Side-chain recognition between a minibinder and an Asp23/Gls24 family protein

An arginine projects from a helix of the target, an Asp23/Gls24 family envelope stress response protein from Pseudonocardia. Like any arginine, it offers a partner two kinds of chemistry, a positively charged tip and a hydrocarbon stem. The partner here is a minibinder of 79 residues. All the structures and binding effects described below come from computation, and none has been measured.

Target sequence: MTDPRPEHPDHLSVPLADAVRGCPGVVDLHGGPFGTVATHLPGRRVVGVRLGVDPGSAEWTGADDRRSTHVDVHVVGRHPHPIAEIADQVRAAVRGVIPDAGITVTVEDYR

Starting binder sequence: SLVELAFRVAAERAGLEERDFRIILVTVWELDKLGVDLFRVKVFNKKEGRYVAVYILKDKNGNYREISKEEMMRLLRMN

Computed backbone of the complex, before any changes:
């Protein structure tokens, strides 16, 4: 009945960050205006990726029970890539790691 | 474009010019069930020294239009 879960999903933040950094429209990941967007792992911090919950998203979606894995990604966008294209690239990169992820992308800066 | 629409909306609301605003950040939600993308564009009003948000929908055909915060919240709940 009870199935052992895989290791803590926060380790997926590493391949997620790597995939996002590979996007042509992304300069780098961004920790948010207060430096709080990150995943904390033993002995390291993965900037710009947060798994599992977006408090704003939960509020806005009215507690939609379709929340599977949610990935919140904050980036520095690369001018002149259009912001919508940057979001598409990041979505595709995240879905390459977690195929069914719900995804929120924030472009914090644009260089 | 997304940015031009956001500046136009913000300027019209404030009775100011588009050059009075700059982008601070953009958040994008992809609503797969509805086939649309939603944008919250936070801009800075340089004349008034404050942030304002503009909410924008990109439809299935790739066209942008402004939506209200209430409509944004409704669409997020539907997905």
């Amino acid at each position: 009945m009870t199935d052992p879960r895989p290791e803590h999903p926060d380790h997926l933040s590493v391949p997620l960050a790597d995939a996002v950094r590979g996007c042509p429209g992304v300069v780098d990941l961004h920790g948010g205006p207060f430096g709080t967007v990150a995943t904390h792992l033993p002995g390291r911090r993965v900037v710009g990726v947060r798994l599992g919950v977006d408090p704003g998203s939960a509020e806005w979606t009215g507690a939609d029970d379709r929340r599977s894995t949610h990935v919140d990604v904050h980036v520095v966008g690369r001018h002149p890539h259009p912001i919508a294209e940057i979001a598409d690239q990041v979505r595709a990169a995240v879905r390459g790691v977690i195929p069914d992820a719900g995804i929120t992308v924030t472009v914090e800066d644009y260089r | 474009s997304l940015v031009e629409l956001a500046f136009r909306v913000a300027a019209e609301r404030a009775g100011l010019e588009e050059r009075d605003f700059r982008i601070i950040l953009v958040t994008v939600w992809e609503l797969d069930k509805l086939g649309v993308d939603l944008f919250r564009v936070k801009v800075f009003n340089k004349k008034e020294g404050r942030y304002v948000a503009v909410y924008i929908l990109k439809d299935k055909n790739g066209n942008y239009r402004e939506i209200s915060k209430e409509e944004m919240m409704r669409l997020l709940r539907m997905n």

The arginine is Arg91, and its helical neighbours in the target are Ile83, Ala84, Ala87, Asp88 and Arg95. Beside them runs a strand, Ile103 to Val107. In the starting design, the binder's first strand pairs with this one through backbone hydrogen bonds, from binder Val26 to target Val107 and from binder Val28 to target Val105. Every mutation is made in the binder, and each mutant is built on and compared with the baseline, the best design up to that point.

1. Changing arginine 40 to lysine, in the binder's second strand, leaves predicted affinity about the same. The arginine only grazes target Trp60, whereas the lysine forms a salt bridge with target Glu59. An ion pair exposed to water often gains little more than it costs in lost hydration, which may be why this one brings no advantage. The starting design remains the baseline.

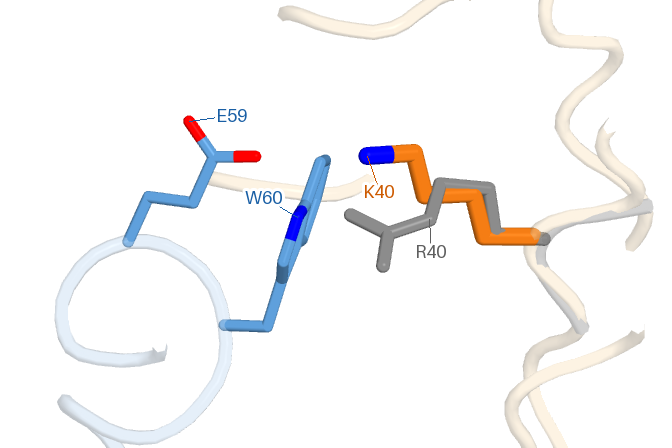
Arginine 40 to lysine, with the old side chain in gray, the new one in orange and target Glu59 and Trp60 in blue. Dashes in these pictures mark polar contacts in a single prediction; the description keeps to bonds found in a majority of the models.

2. The mutation of arginine 77 to lysine, in the second helix, is expected neither to help nor to hurt. Neither side chain keeps a lasting contact with the target, and both are positively charged, so the interface probably registers little difference. Arg77 stays in the binder.

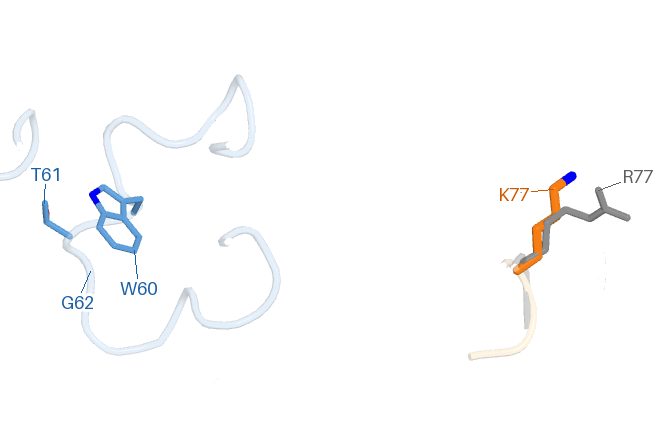
Arginine 77 to lysine, shown with target Trp60, Thr61 and Gly62.

3. Mutating threonine 27 to tyrosine, in the first strand, is predicted to diminish binding. The threonine makes a hydrogen bond to target Thr106 on the partner strand. The mutant cannot be placed reliably on the target, so the contacts of the tyrosine are unknown. A plausible reading is that a short, strand-favoring side chain holds its hydroxyl at a suitable distance, while a ring carries it too far out. The threonine is retained.

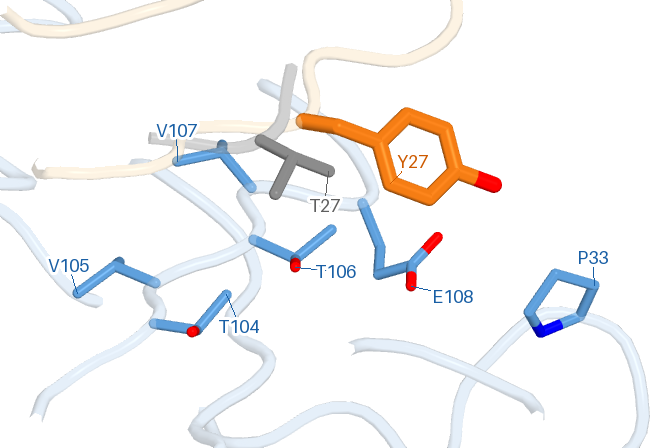
Threonine 27 to tyrosine, with the target segment from Thr104 to Glu108.

4. With the change of methionine 72 to lysine, in the second helix, the mutant ranks level with the baseline. The methionine rests against target Trp60, and the lysine finds no stable partner. Although methionine often associates well with aromatic rings, this particular contact appears dispensable. The mutation is not carried forward.

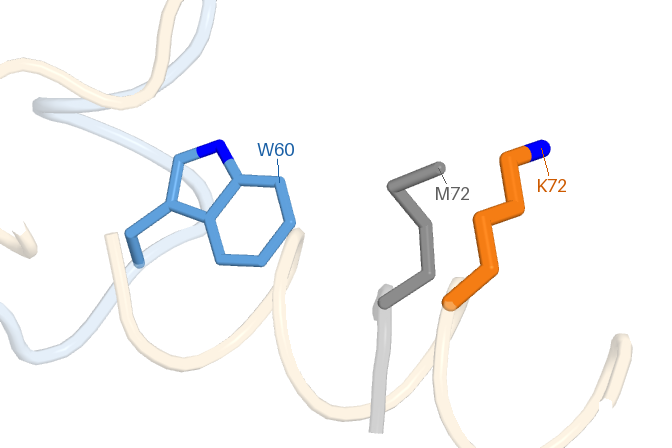
Methionine 72 to lysine, shown with target Trp60.

5. On changing leucine 2 to lysine, in the first helix, predicted affinity decreases. The leucine lies against target Ile83, one branched hydrocarbon meeting another, and no dependable bound arrangement emerges for the lysine mutant. The likely difficulty is that a charged group next to Ile83 must shed water without gaining a polar partner. The baseline keeps its leucine.

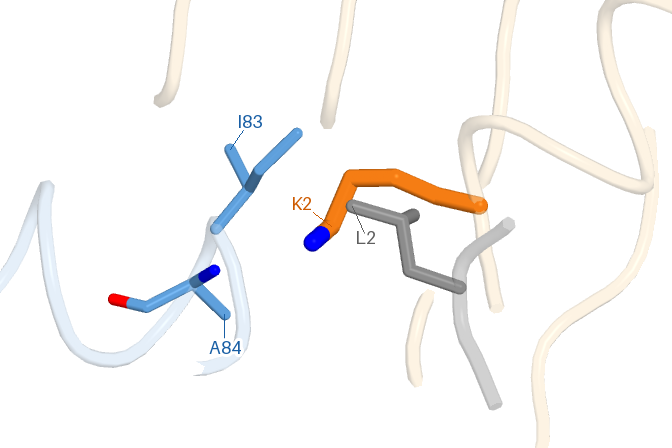
Leucine 2 to lysine, with target Ile83 and Ala84.

6. The mutation of aspartate 32 to tryptophan, in the loop after the first strand, is expected to hurt. The aspartate forms a salt bridge with target Arg95, which a neutral indole cannot reproduce. The position of the mutant on the target is uncertain, so the lost charge, the added bulk or both could be responsible. The binder keeps Asp32.

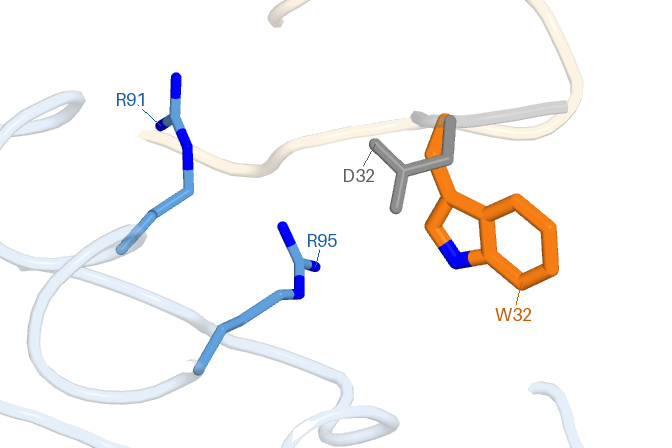
Aspartate 32 to tryptophan, with target Arg91 and Arg95.

7. A mutant combining leucine 2 to histidine, alanine 14 to serine and arginine 40 to lysine ranks lower. In the baseline, binder Leu2 touches target Ile83, binder Ala14 has no regular contact, and binder Arg40 just reaches target Trp60. The new contacts cannot be assigned with confidence. Since the change at position 40 is neutral alone and lysine at position 2 is unfavorable, the histidine is a reasonable suspect, although serine could also weaken the first helix. None of the mutations is kept.

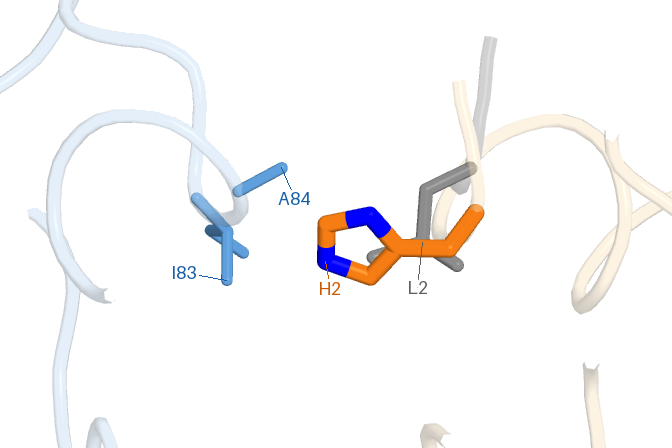
Leucine 2 to histidine, with target Ile83 and Ala84 and the mutant overlaid on the baseline pose.

8. Together, valine 26 to arginine, methionine 73 to lysine and arginine 77 to histidine are predicted to diminish binding. Binder Val26 both joins in the strand pairing and leans on target Ile83. In the binder's second helix, Met73 merely brushes target Trp60, and Arg77 has no lasting partner. No trustworthy complex is obtained for the mutant. A long, charged side chain in the valine's nonpolar place seems the likeliest cause, but that mutation is not tested alone. The baseline stands.

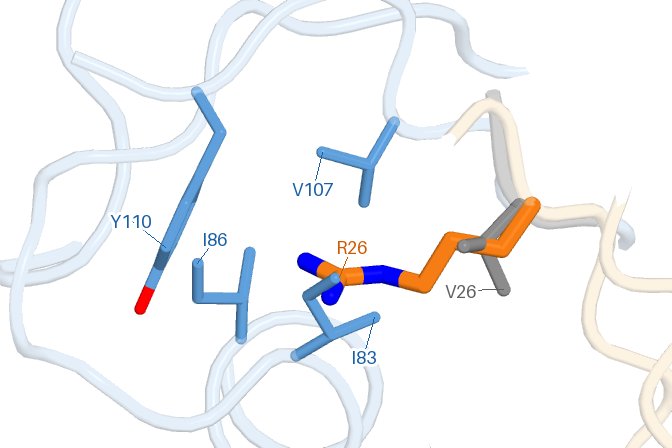
Valine 26 to arginine, superimposed on the baseline pose, with target Ile83, Ile86, Val107 and Tyr110.

9. Changing phenylalanine 39 to tyrosine, in the second strand, has no appreciable effect on predicted affinity. Either ring sits against target Ala84. The alanine's methyl group seems equally well served by both, with the added hydroxyl tolerated but unrewarded. The phenylalanine remains.

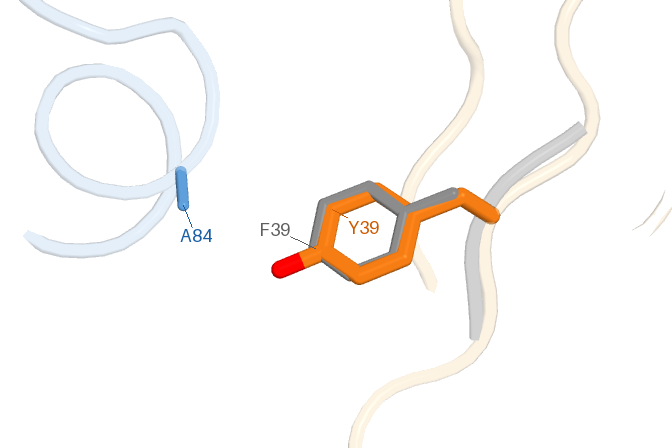
Phenylalanine 39 to tyrosine, shown with target Ala84.

10. At the binder's C terminus, asparagine 79 to glutamine leaves the ranking essentially unchanged. The asparagine makes only glancing contact with target Asp64, and the longer amide makes none that persists. So marginal a contact probably has little to contribute, and the mutation is set aside.

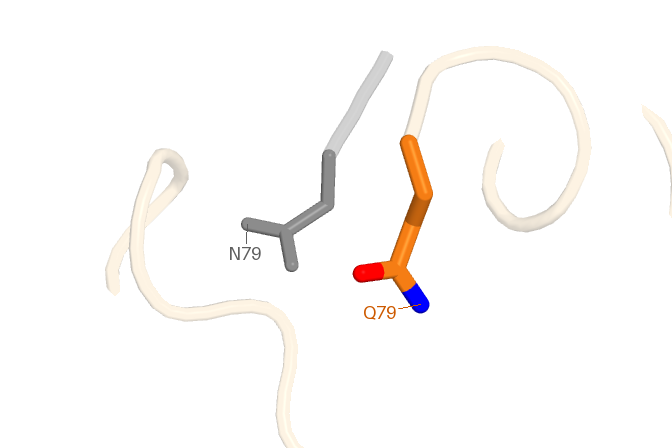
Asparagine 79 to glutamine, with no target residue near enough to be drawn.

11. When glutamate 30 to serine is combined with tyrosine 55 to phenylalanine and arginine 77 to lysine, predicted affinity decreases. Binder Glu30, at the end of the first strand, lies along target Arg91 and forms a salt bridge with it, but also comes close to the negative charge of target Asp88. Binder Tyr55 skims target Trp60, and the change at position 77 is neutral alone. The mutant has no well-defined placement. Serine may be too short to replace the glutamate's packing, though an effect from position 55 cannot be excluded. The starting design is still the baseline.

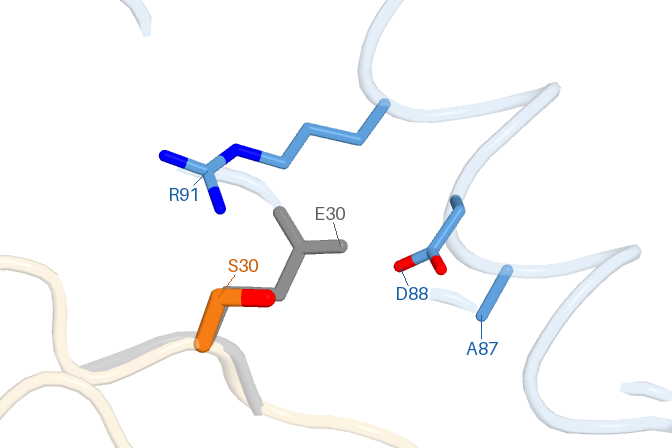
Glutamate 30 to serine, overlaid on the baseline pose, with target Ala87, Asp88 and Arg91.

12. The mutation of glutamate 30 to glutamine is predicted to boost binding greatly. The salt bridge to target Arg91 disappears, but the glutamine still lies against that arginine, also meets target Ala87, and forms a hydrogen bond with target Asp88. An amide has nearly the shape of a carboxylate, yet it is neutral and can donate hydrogen bonds. The gain therefore probably comes from turning a repulsion into an attraction while keeping a reach that serine lacks. A salt bridge has to be judged together with the charges around it. This mutant becomes the baseline.

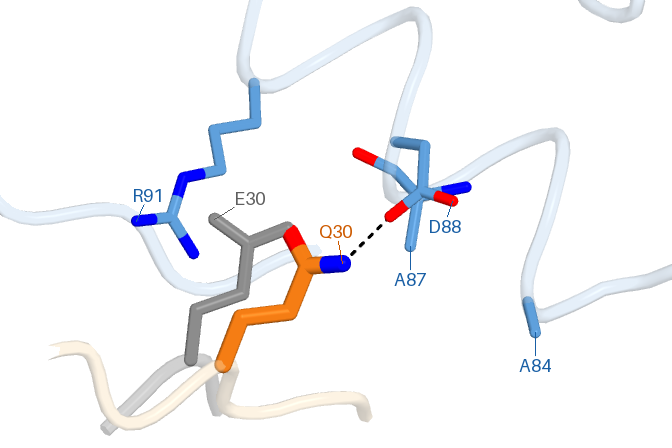
Glutamate 30 to glutamine, with target Ala84, Ala87, Asp88 and Arg91.

13. Carrying valine 26 to alanine, glutamine 30 to isoleucine and tyrosine 64 to threonine, the next mutant ranks far lower. Binder Ala26 preserves the backbone bond to target Val107 and still touches target Ile83. Binder Ile30 stays against target Arg91 and gains packing and a backbone hydrogen bond with target Ile103, but gives up the glutamine's contacts with Ala87 and Asp88. In the fourth strand, position 64 loses a faint contact with target Ala84, while elsewhere binder Lys58 gains a salt bridge with target Asp88. These contacts do not readily explain so large a fall. Alanine may cover Ile83 less fully than valine, but no single mutation can be blamed, and the Gln30 baseline is retained.

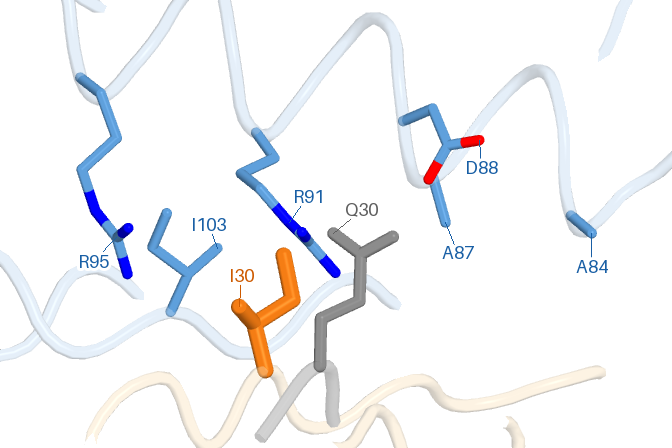
Glutamine 30 to isoleucine, with target residues including Ala87, Asp88, Arg91 and Ile103.

14. Changing valine 28 to asparagine, in the first strand, is expected to hurt severely. Like the valine, the asparagine contacts target Ala87 and pairs its backbone with target Val105, and it adds hydrogen bonding to target Arg91. However, binder Leu2 parts from target Ile83, and binder Gln30 from target Ala87. The inference is that a compact, nonpolar, strand-favoring residue seats the binder against the helix in a way that extra hydrogen bonds cannot replace. The valine is kept.

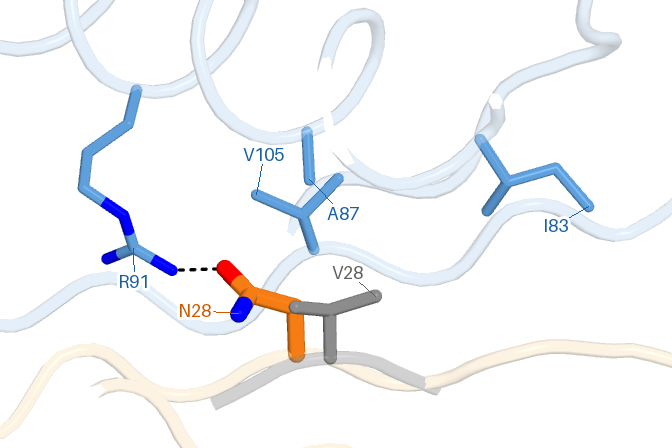
Valine 28 to asparagine, with target Ile83, Ala87, Arg91 and Val105.

15. With glutamine 30 to arginine, tyrosine 55 to arginine and leucine 76 to arginine, predicted affinity increases. Binder Arg30 lies against target Arg91 despite their like charges, and lacks the glutamine's contacts with target Ala87 and Asp88. Position 55, in the third strand, has no persistent contact in either design. At position 76, in the second helix, a light touch on target Trp60 becomes fuller packing. That packing may contribute, as may added positive charge acting on the target's acidic residues from a distance, but the contacts give no clear explanation and the credit cannot be divided. All three arginines enter the baseline.

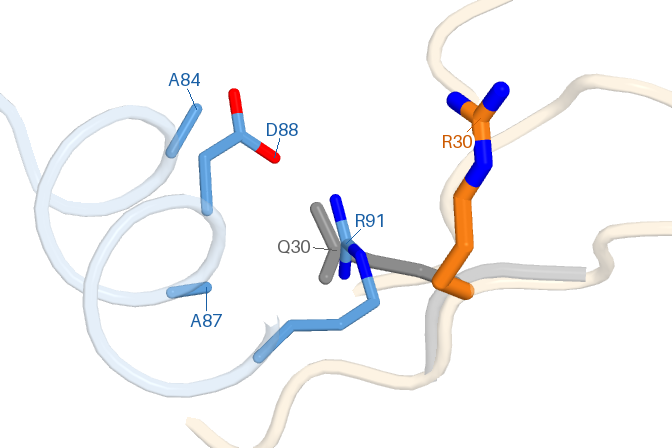
Glutamine 30 to arginine, with target Ala84, Ala87, Asp88 and Arg91.

16. Mutating arginine 30 to phenylalanine is expected to help. The like-charge pairing with target Arg91 is gone, and the ring fits against target Ala87, Arg91 and Ile103, spanning helix and strand. This suggests that the spot suits a broad, uncharged side chain, which may use the target arginine as a packing surface. The contact between binder Leu2 and target Ile83 is lost, evidently without cancelling the gain. Phe30 joins Arg55 and Arg76 in the baseline.

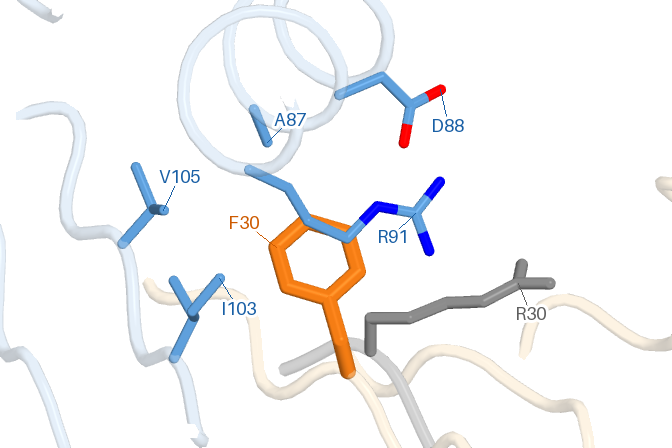
Arginine 30 to phenylalanine, with target Ala87, Asp88, Arg91, Ile103 and Val105.

17. The change of tryptophan 29 to tyrosine, in the first strand, is predicted to leave binding much as it is. Both aromatic side chains rest on target Thr104, and the smaller ring apparently covers it well enough. The baseline keeps the tryptophan.

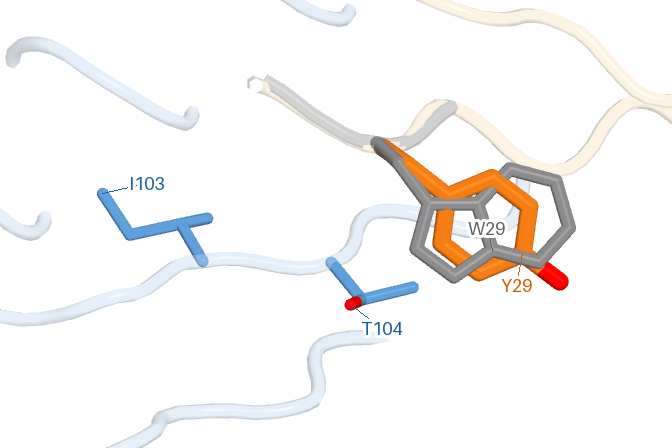
Tryptophan 29 to tyrosine, with target Ile103 and Thr104.

18. Combining valine 26 to alanine, threonine 27 to alanine and tryptophan 29 to glutamine is predicted to diminish binding sharply. In the baseline, these side chains respectively meet target Ile83, hydrogen bond to target Thr106 and cover target Thr104. The mutant settles into no reliable bound position. All three original residues favor strand structure, so the mutations may weaken both the contacts and the strand that presents them. Alanine at position 26 also occurs in mutant 13, which casts suspicion on it without isolating its effect. The mutations are discarded.

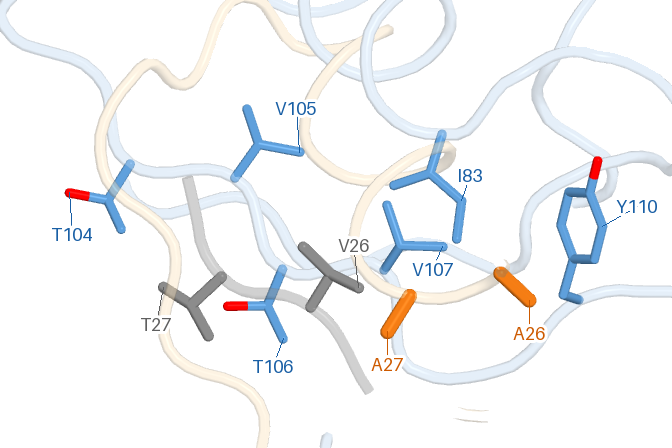
Valine 26 to alanine and threonine 27 to alanine, overlaid on the baseline pose, with target Ile83, Thr104 to Val107 and Tyr110.

19. After the mutation of isoleucine 24 to asparagine, in the first strand, predicted affinity holds steady. Each side chain only just reaches target Glu108. The position seems peripheral enough to accept an amide, in contrast to position 28 on the same strand. The baseline is unchanged.

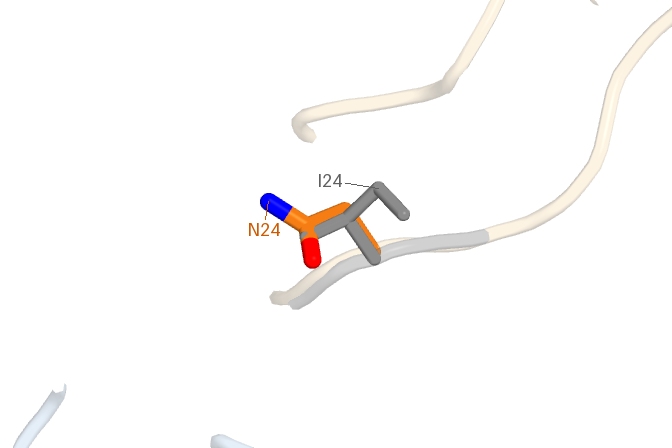
Isoleucine 24 to asparagine, with no target residue close enough to appear.

The best design overall is mutant 16, which ranks far higher than the starting design and has a confidently predicted interface. It differs from the start by glutamate 30 to phenylalanine, tyrosine 55 to arginine and leucine 76 to arginine.

Final binder sequence: SLVELAFRVAAERAGLEERDFRIILVTVWFLDKLGVDLFRVKVFNKKEGRYVAVRILKDKNGNYREISKEEMMRLRRMN

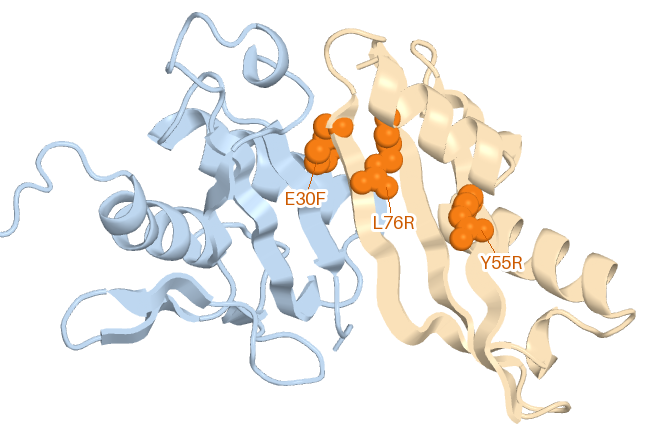
The whole final complex, with the target in pale blue, the binder in pale orange and the side chains that differ from the start as orange spheres.

Against this target, the predictions favor a binder strand that pairs with target Val105 and Val107 while presenting nonpolar side chains to the adjacent helix. Binder Val26 and Val28 supply compact, branched groups for target Ile83 and Ala87. On the strand's other face, a threonine at position 27 hydrogen bonds to target Thr106, and either tryptophan or tyrosine at position 29 covers target Thr104. At position 30, the single mutations favor an uncharged side chain that reaches both Ala87 and Arg91 of the target: glutamine over glutamate, and phenylalanine over arginine. Around this core, binder Leu25 meets target Glu108, binder Asp32 pairs with target Arg95, and phenylalanine or tyrosine at position 39 covers target Ala84.

The predictions disfavor glutamate at position 30, close to target Asp88, as well as asparagine at position 28, a bulky ring at position 27 or 32, and lysine at position 2. Shrinking or charging binder Val26 also looks unfavorable, although that evidence comes only from combined mutations. The single changes at binder positions 24, 40, 72, 77 and 79 make little difference, so predicted affinity appears to rest chiefly on the paired strand and its fit against the target helix.